# Shaping a Minibinder Against a Transcription Elongation Factor

The target is a transcription elongation factor, or possibly one domain of it.

Target sequence: MVVDALGRVAEIGQQVAFGEANKGAHPLRIGTIVKVSDKTVTVEYERAPARWERRDLGMIKDTARRSSGAFVQVQS

Starting binder sequence: SEEEEADEAAAAEDRRLSPRALARRMRRLRARVDRFLARNGYSSDNIPKDRKDDYERLNLLLSLFRMSLRRGEMKSARIYARASRRAFRRLQ

All structures and binding outcomes here were computed, and none was checked by experiment.

## Design 1: N59->D

With N59->D, in the binder's third helix, the design was predicted to bind better. The asparagine had only grazed target G24, whereas the aspartate formed a hydrogen bond to the backbone of target A25 in the same loop. That bond, the new negative charge, or both may explain the gain. This design became the parent sequence.

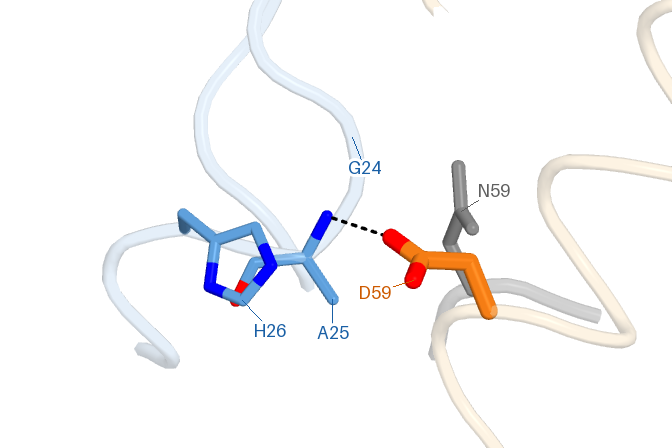
N59->D beside target G24, A25 and H26, with the old side chain gray, the new one orange and target residues blue. The close-ups each come from a single predicted structure, whose polar contacts are dashed; the text counts only contacts that most of the models share.

## Design 2: L60->M, L61->I, Y80->W

Combining L60->M, L61->I and Y80->W sent computed binding sharply down. In the parent sequence, L60 lay against target F18, A70, F71 and V72, L61 against target A5, and Y80, in the fourth helix, against target V72. The variant had no reliable bound structure. All the replacements were hydrophobic, which suggests that shape mattered too, though no single mutation could be blamed.

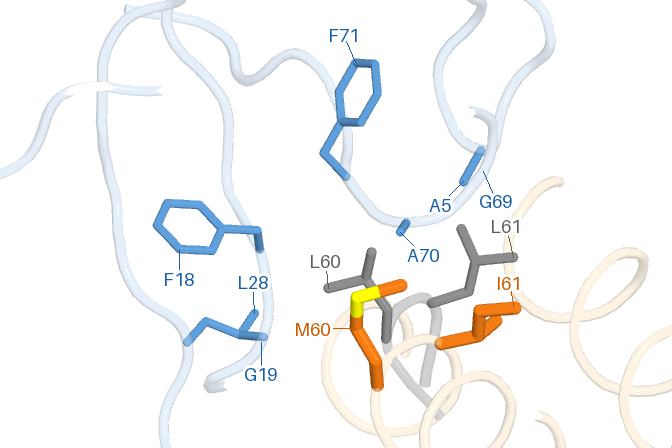
L60->M and L61->I near target A5, F18, A70 and F71.

## Design 3: L64->R

L64->R made the design far less likely to bind, by the model. The leucine had rested on target A17, L28 and V72, and with arginine the binder could not be placed with confidence. A long, charged side chain was probably costly to bury against such a nonpolar patch.

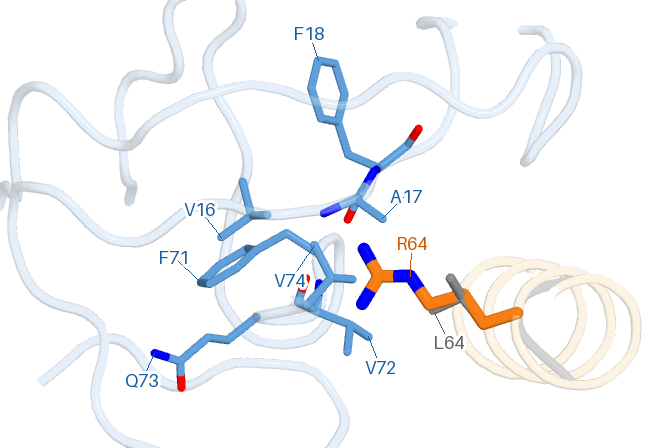
L64->R, laid onto the earlier design's pose, near target A17, F18, V72 and V74.

## Design 4: R57->D, L64->V, I79->M

The design carrying R57->D, L64->V and I79->M was far inferior by the score. R57 had leaned on target A5, but D57 only skimmed target G69 and A70. V64 kept target L28 and V72 while losing A17, and M79 met target L6 as the isoleucine had.

Binder Y80 gained contact with target L6 and a hydrogen bond to the target Q73 backbone, without rescuing the design. Shortening residue 57 and reversing its charge was a plausible cause, but was not tested alone.

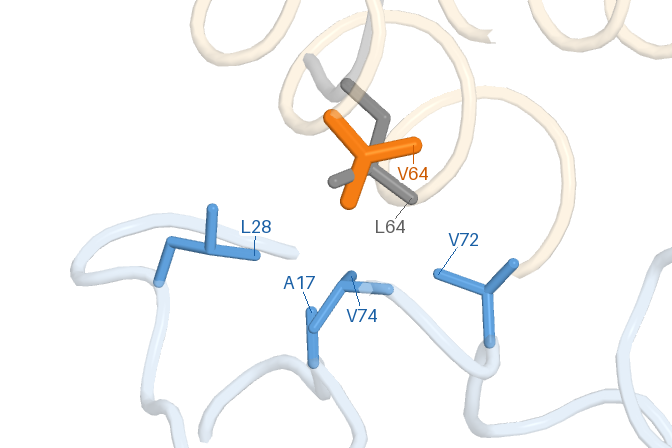
L64->V among target A17, L28, V72 and V74.

## Design 5: K52->A, S63->G, K75->R

Together, K52->A, S63->G and K75->R were expected to hurt binding. Binder positions 52 and 75 had no lasting contact with the target before or after, and glycine gave up the light touch of S63 on target A25. So small a contact change explained little. Glycine tends to destabilize helices and may have loosened the third one. The parent sequence was kept.

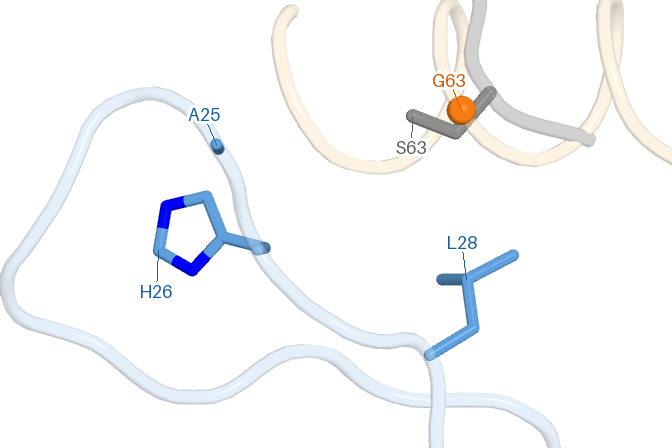
S63->G near target A25, H26 and L28.

## Design 6: L61->G, Y80->A, A83->M

Computed binding went down with L61->G, Y80->A and A83->M. The trimmed side chains at 61 and 80 lost target A5 and V72, respectively. M83 reached target A5, L6 and V72, where the alanine had only brushed L6.

The surrounding contacts shifted as well. Binder R57 gained packing and a backbone hydrogen bond at target G69, and L64 reached target V74, but L60 lost target A70 and both L60 and L64 lost target V72. Filling the space from another position apparently did not replace the original fit.

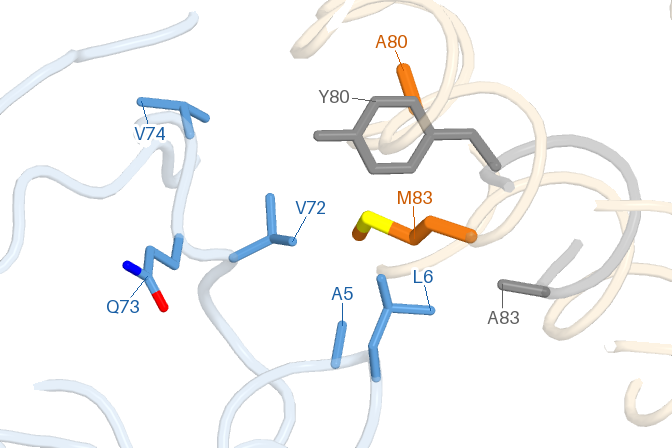
A83->M and Y80->A near target A5, L6, V72, Q73 and V74.

## Design 7: R57->Q, Y80->V, A83->I

The mutations R57->Q, Y80->V and A83->I gave a design predicted to bind much worse. Previously, R57 had met target A5, Y80 had met target V72, and A83 had sat at the edge of target L6. No dependable complex emerged for comparison. Lost reach at 57 and 80 could have contributed, as could two beta-branched residues in the fourth helix.

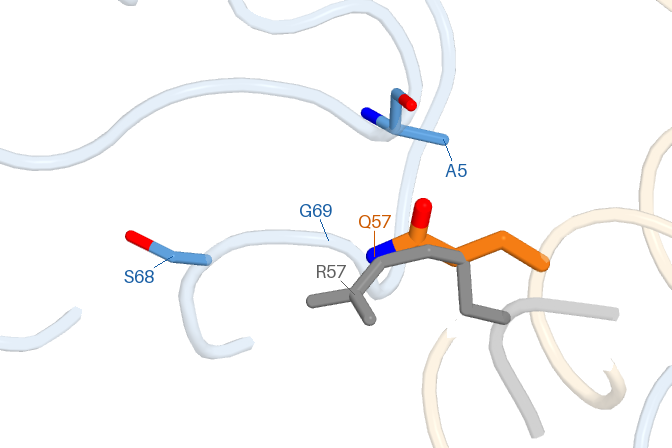
R57->Q beside target A5, S68 and G69.

## Design 8: M67->L

M67->L left computed binding about level. Methionine had lain against target L28, while the shorter leucine scarcely reached it, and binder L60 lost target A70. These contacts seemed to add little in their existing form. The mutation was not carried forward.

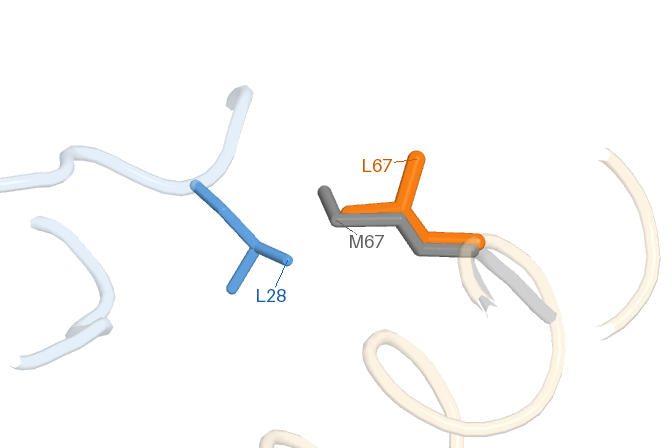
M67->L next to target L28.

## Design 9: S63->T, L64->V, M67->W

With S63->T, L64->V and M67->W, the design was more likely to bind, by the model. T63, a methyl group larger than serine, settled against target A25 and L28. V64 held target L28 and V72 but gave up A17. W67 extended beyond target L28 to I30 and V74, a nonpolar surface well suited to a broad aromatic ring.

Binder Y80 also gained a hydrogen bond to the target Q73 backbone, while I79 lost target L6. Wider hydrophobic coverage probably helped, although the credit belonged to the group. This design became the parent sequence.

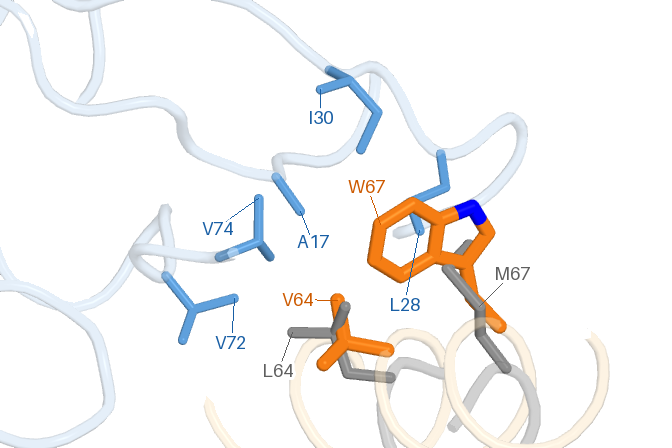
L64->V and M67->W with target A17, L28, I30, V72 and V74.

## Design 10: D59->S, V64->A, E73->I

Computed binding fell steeply after D59->S, V64->A and E73->I. S59 lacked both the charge of aspartate and its hydrogen bond to target A25. A64 lost target L28 and hardly reached V72, and binder R57 came away from target A5. In a binder loop, I73 made fuller contact with target Q75 than the glutamate had. That gain at the edge apparently could not offset thinner packing in the middle and the change at 59.

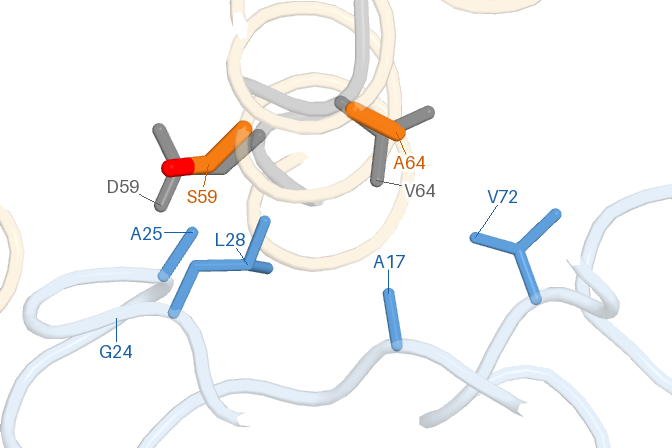
D59->S and V64->A near target A17, G24, A25, L28 and V72.

## Design 11: R57->M, L60->M, L61->F

R57->M, L60->M and L61->F were expected to hurt binding badly. M57 still met target A5, and F61 spread from target A5 onto L6 and V72. However, M60 kept only target V72, losing F18, A70 and F71, and binder W67 lost target L28.

Hydrogen bonds appeared from binder D59 to target H26 and from binder Y80 to target R8. The binder seemed to have shifted, gaining contacts at the expense of more useful central ones.

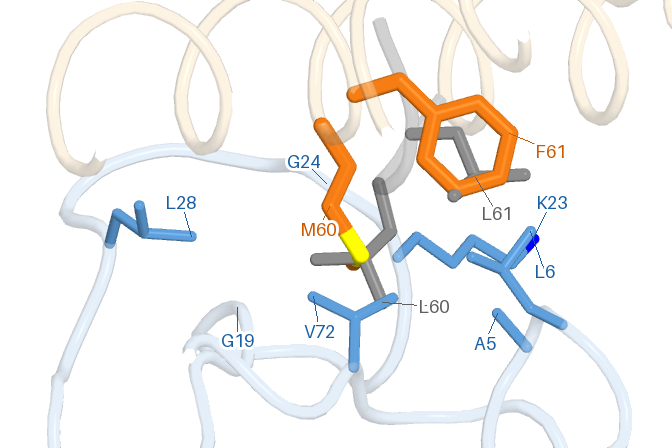
L60->M and L61->F near target A5, L6, L28 and V72.

## Design 12: R57->K

The design with R57->K was predicted to bind about as well as the parent sequence, which was retained. Lysine rested on target A5 as arginine had, consistent with their similar long, positively charged side chains. The hydrogen bond from binder Y80 to target Q73 disappeared at no evident cost, so it was probably not essential.

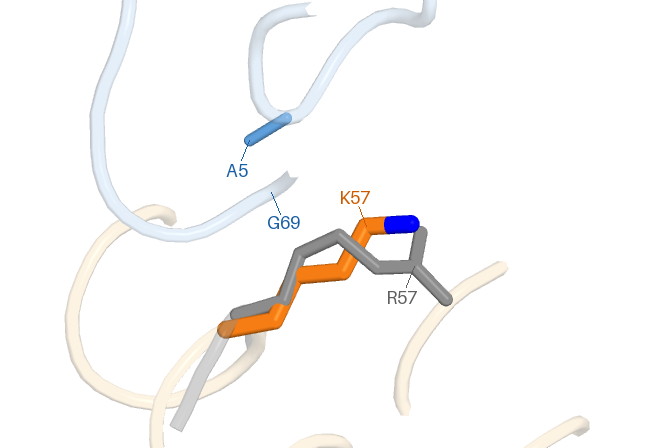
R57->K beside target A5 and G69.

## Design 13: R71->E

R71->E was neither superior nor inferior by the score, and was not kept. The arginine, in the third helix, had just grazed target Q75, and glutamate made no persistent contact. Tolerance of a charge reversal suggested that this position faced mostly solvent.

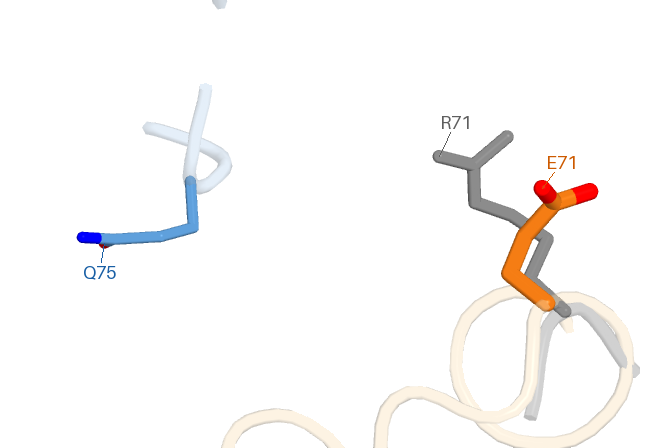
R71->E near target Q75.

## Design 14: L61->E

After L61->E, the design was much less likely to bind, by the model. Leucine had covered target A5, and the glutamate variant found no convincing bound position. A carboxylate beside a nonpolar residue would shed water without gaining a partner, which may explain the large effect at such a modest contact.

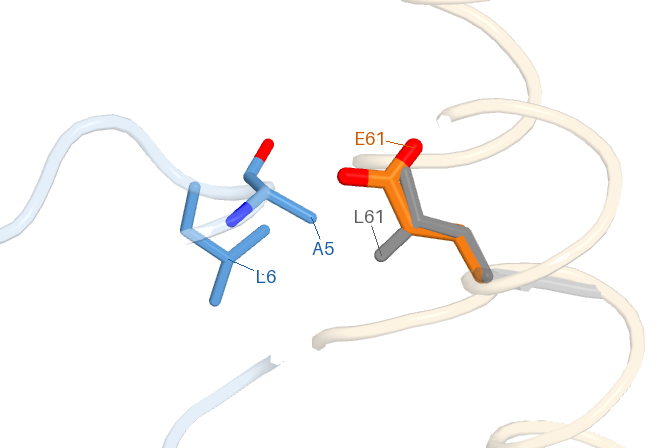
L61->E, laid onto the earlier design's pose, beside target A5 and L6.

## Design 15: R57->L, L61->A, E73->P

The combination of R57->L, L61->A and E73->P was predicted to bind far worse. R57 and L61 had both rested on target A5, while E73 had lightly touched target Q75. The variant's placement was too uncertain to show new contacts. Shortening both side chains at target A5 may have removed an anchor, and proline may have reshaped the binder's loop.

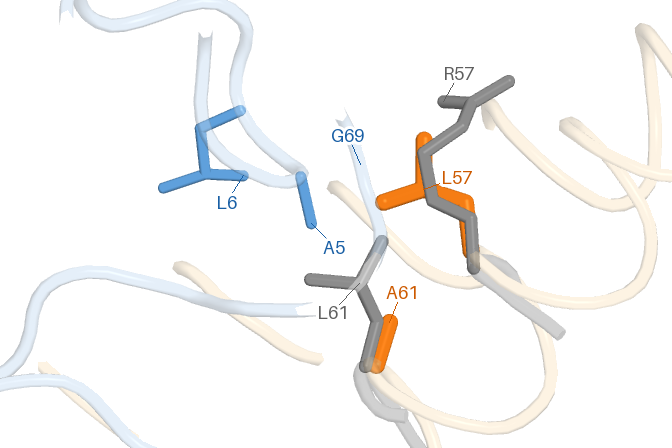
R57->L and L61->A, laid onto the earlier design's pose, near target A5, L6 and G69.

## Design 16: L60->W

L60->W alone brought a large drop in computed binding. Leucine had fitted among target F18, A70, F71 and V72, but tryptophan yielded no trustworthy complex. Unlike the surface facing binder position 67, this site probably had no room for so large a ring.

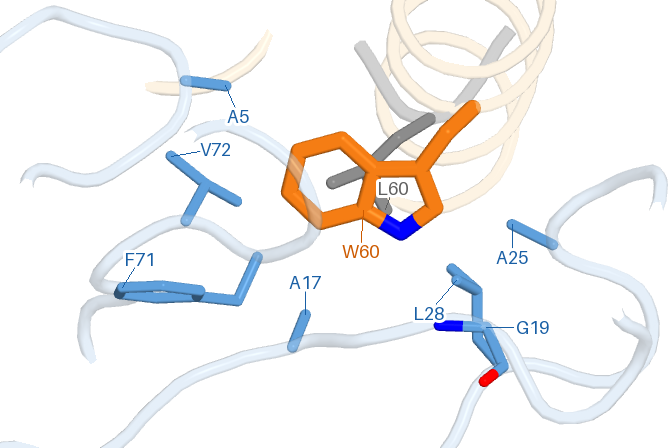
L60->W near target A17, G19, L28, F71 and V72.

## Design 17: L61->V, E73->K, Y80->W

With L61->V, E73->K and Y80->W, the design was greatly inferior by the score. The shorter V61 only brushed target A5, and K73 lost the faint contact with target Q75. W80 lay against target L6 and V72 in place of the tyrosine's hydrogen bond to target Q73. Design 12 had tolerated losing that bond, so weaker packing at 61 or added bulk at 80 seemed likelier causes.

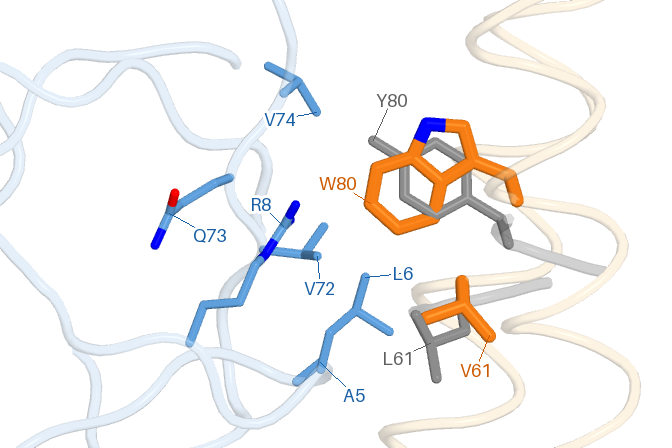
Y80->W and L61->V near target A5, L6, V72 and Q73.

## Design 18: D59->E

D59->E made little difference to computed binding and was not adopted. The longer glutamate lost the hydrogen bond to the target A25 backbone and had no stable contact in its place. The benefit in design 1 may therefore have owed more to negative charge than to that particular bond.

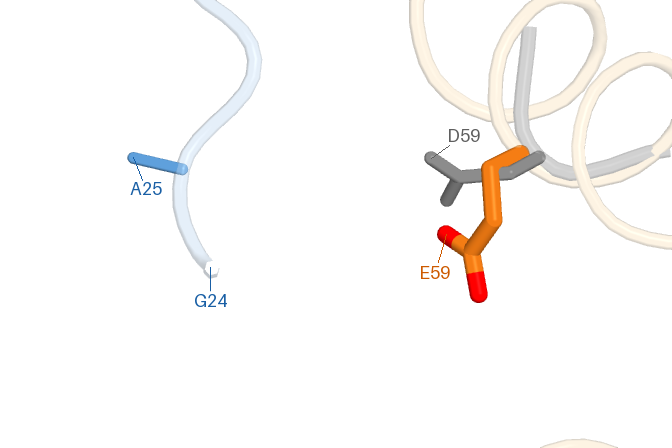
D59->E beside target G24 and A25.

## The final binder

The best overall was design 9, carrying N59->D, S63->T, L64->V and M67->W. It was predicted to bind far better than the starting binder, with a confidently modelled interface.

Final binder sequence: SEEEEADEAAAAEDRRLSPRALARRMRRLRARVDRFLARNGYSSDNIPKDRKDDYERLDLLLTVFRWSLRRGEMKSARIYARASRRAFRRLQ

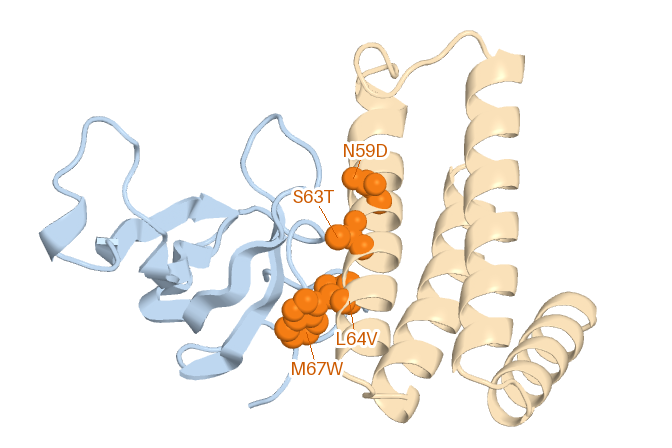
The final complex, with the target pale blue, the binder pale orange and side chains that differ from the start as orange spheres.

## What this target wants from a binder

The predictions favored a closely fitted hydrophobic face on the binder's third helix. Leucine suited position 60, against target F18, A70, F71 and V72, and position 61, against target A5. Every design that replaced either fared worse, though most carried other mutations too. Further along, the favored combination was a small threonine at 63 on target A25 and L28, a medium aliphatic valine at 64 on target L28 and V72, and a broad tryptophan at 67 across target L28, I30 and V74.

At the rim, the model preferred an acidic residue at 59 near the target A25 loop and accepted arginine or lysine at 57 beside target A5. Tyrosine remained at 80, near target Q73, since no design that replaced it held up, while position 71 tolerated either charge.

The clearest changes to avoid were glutamate at 61, arginine at 64 and tryptophan at 60. More broadly, the predictions argued against burying charge in the hydrophobic face, trimming its side chains to alanine or glycine, or trading its central packing for extra contacts at the edge.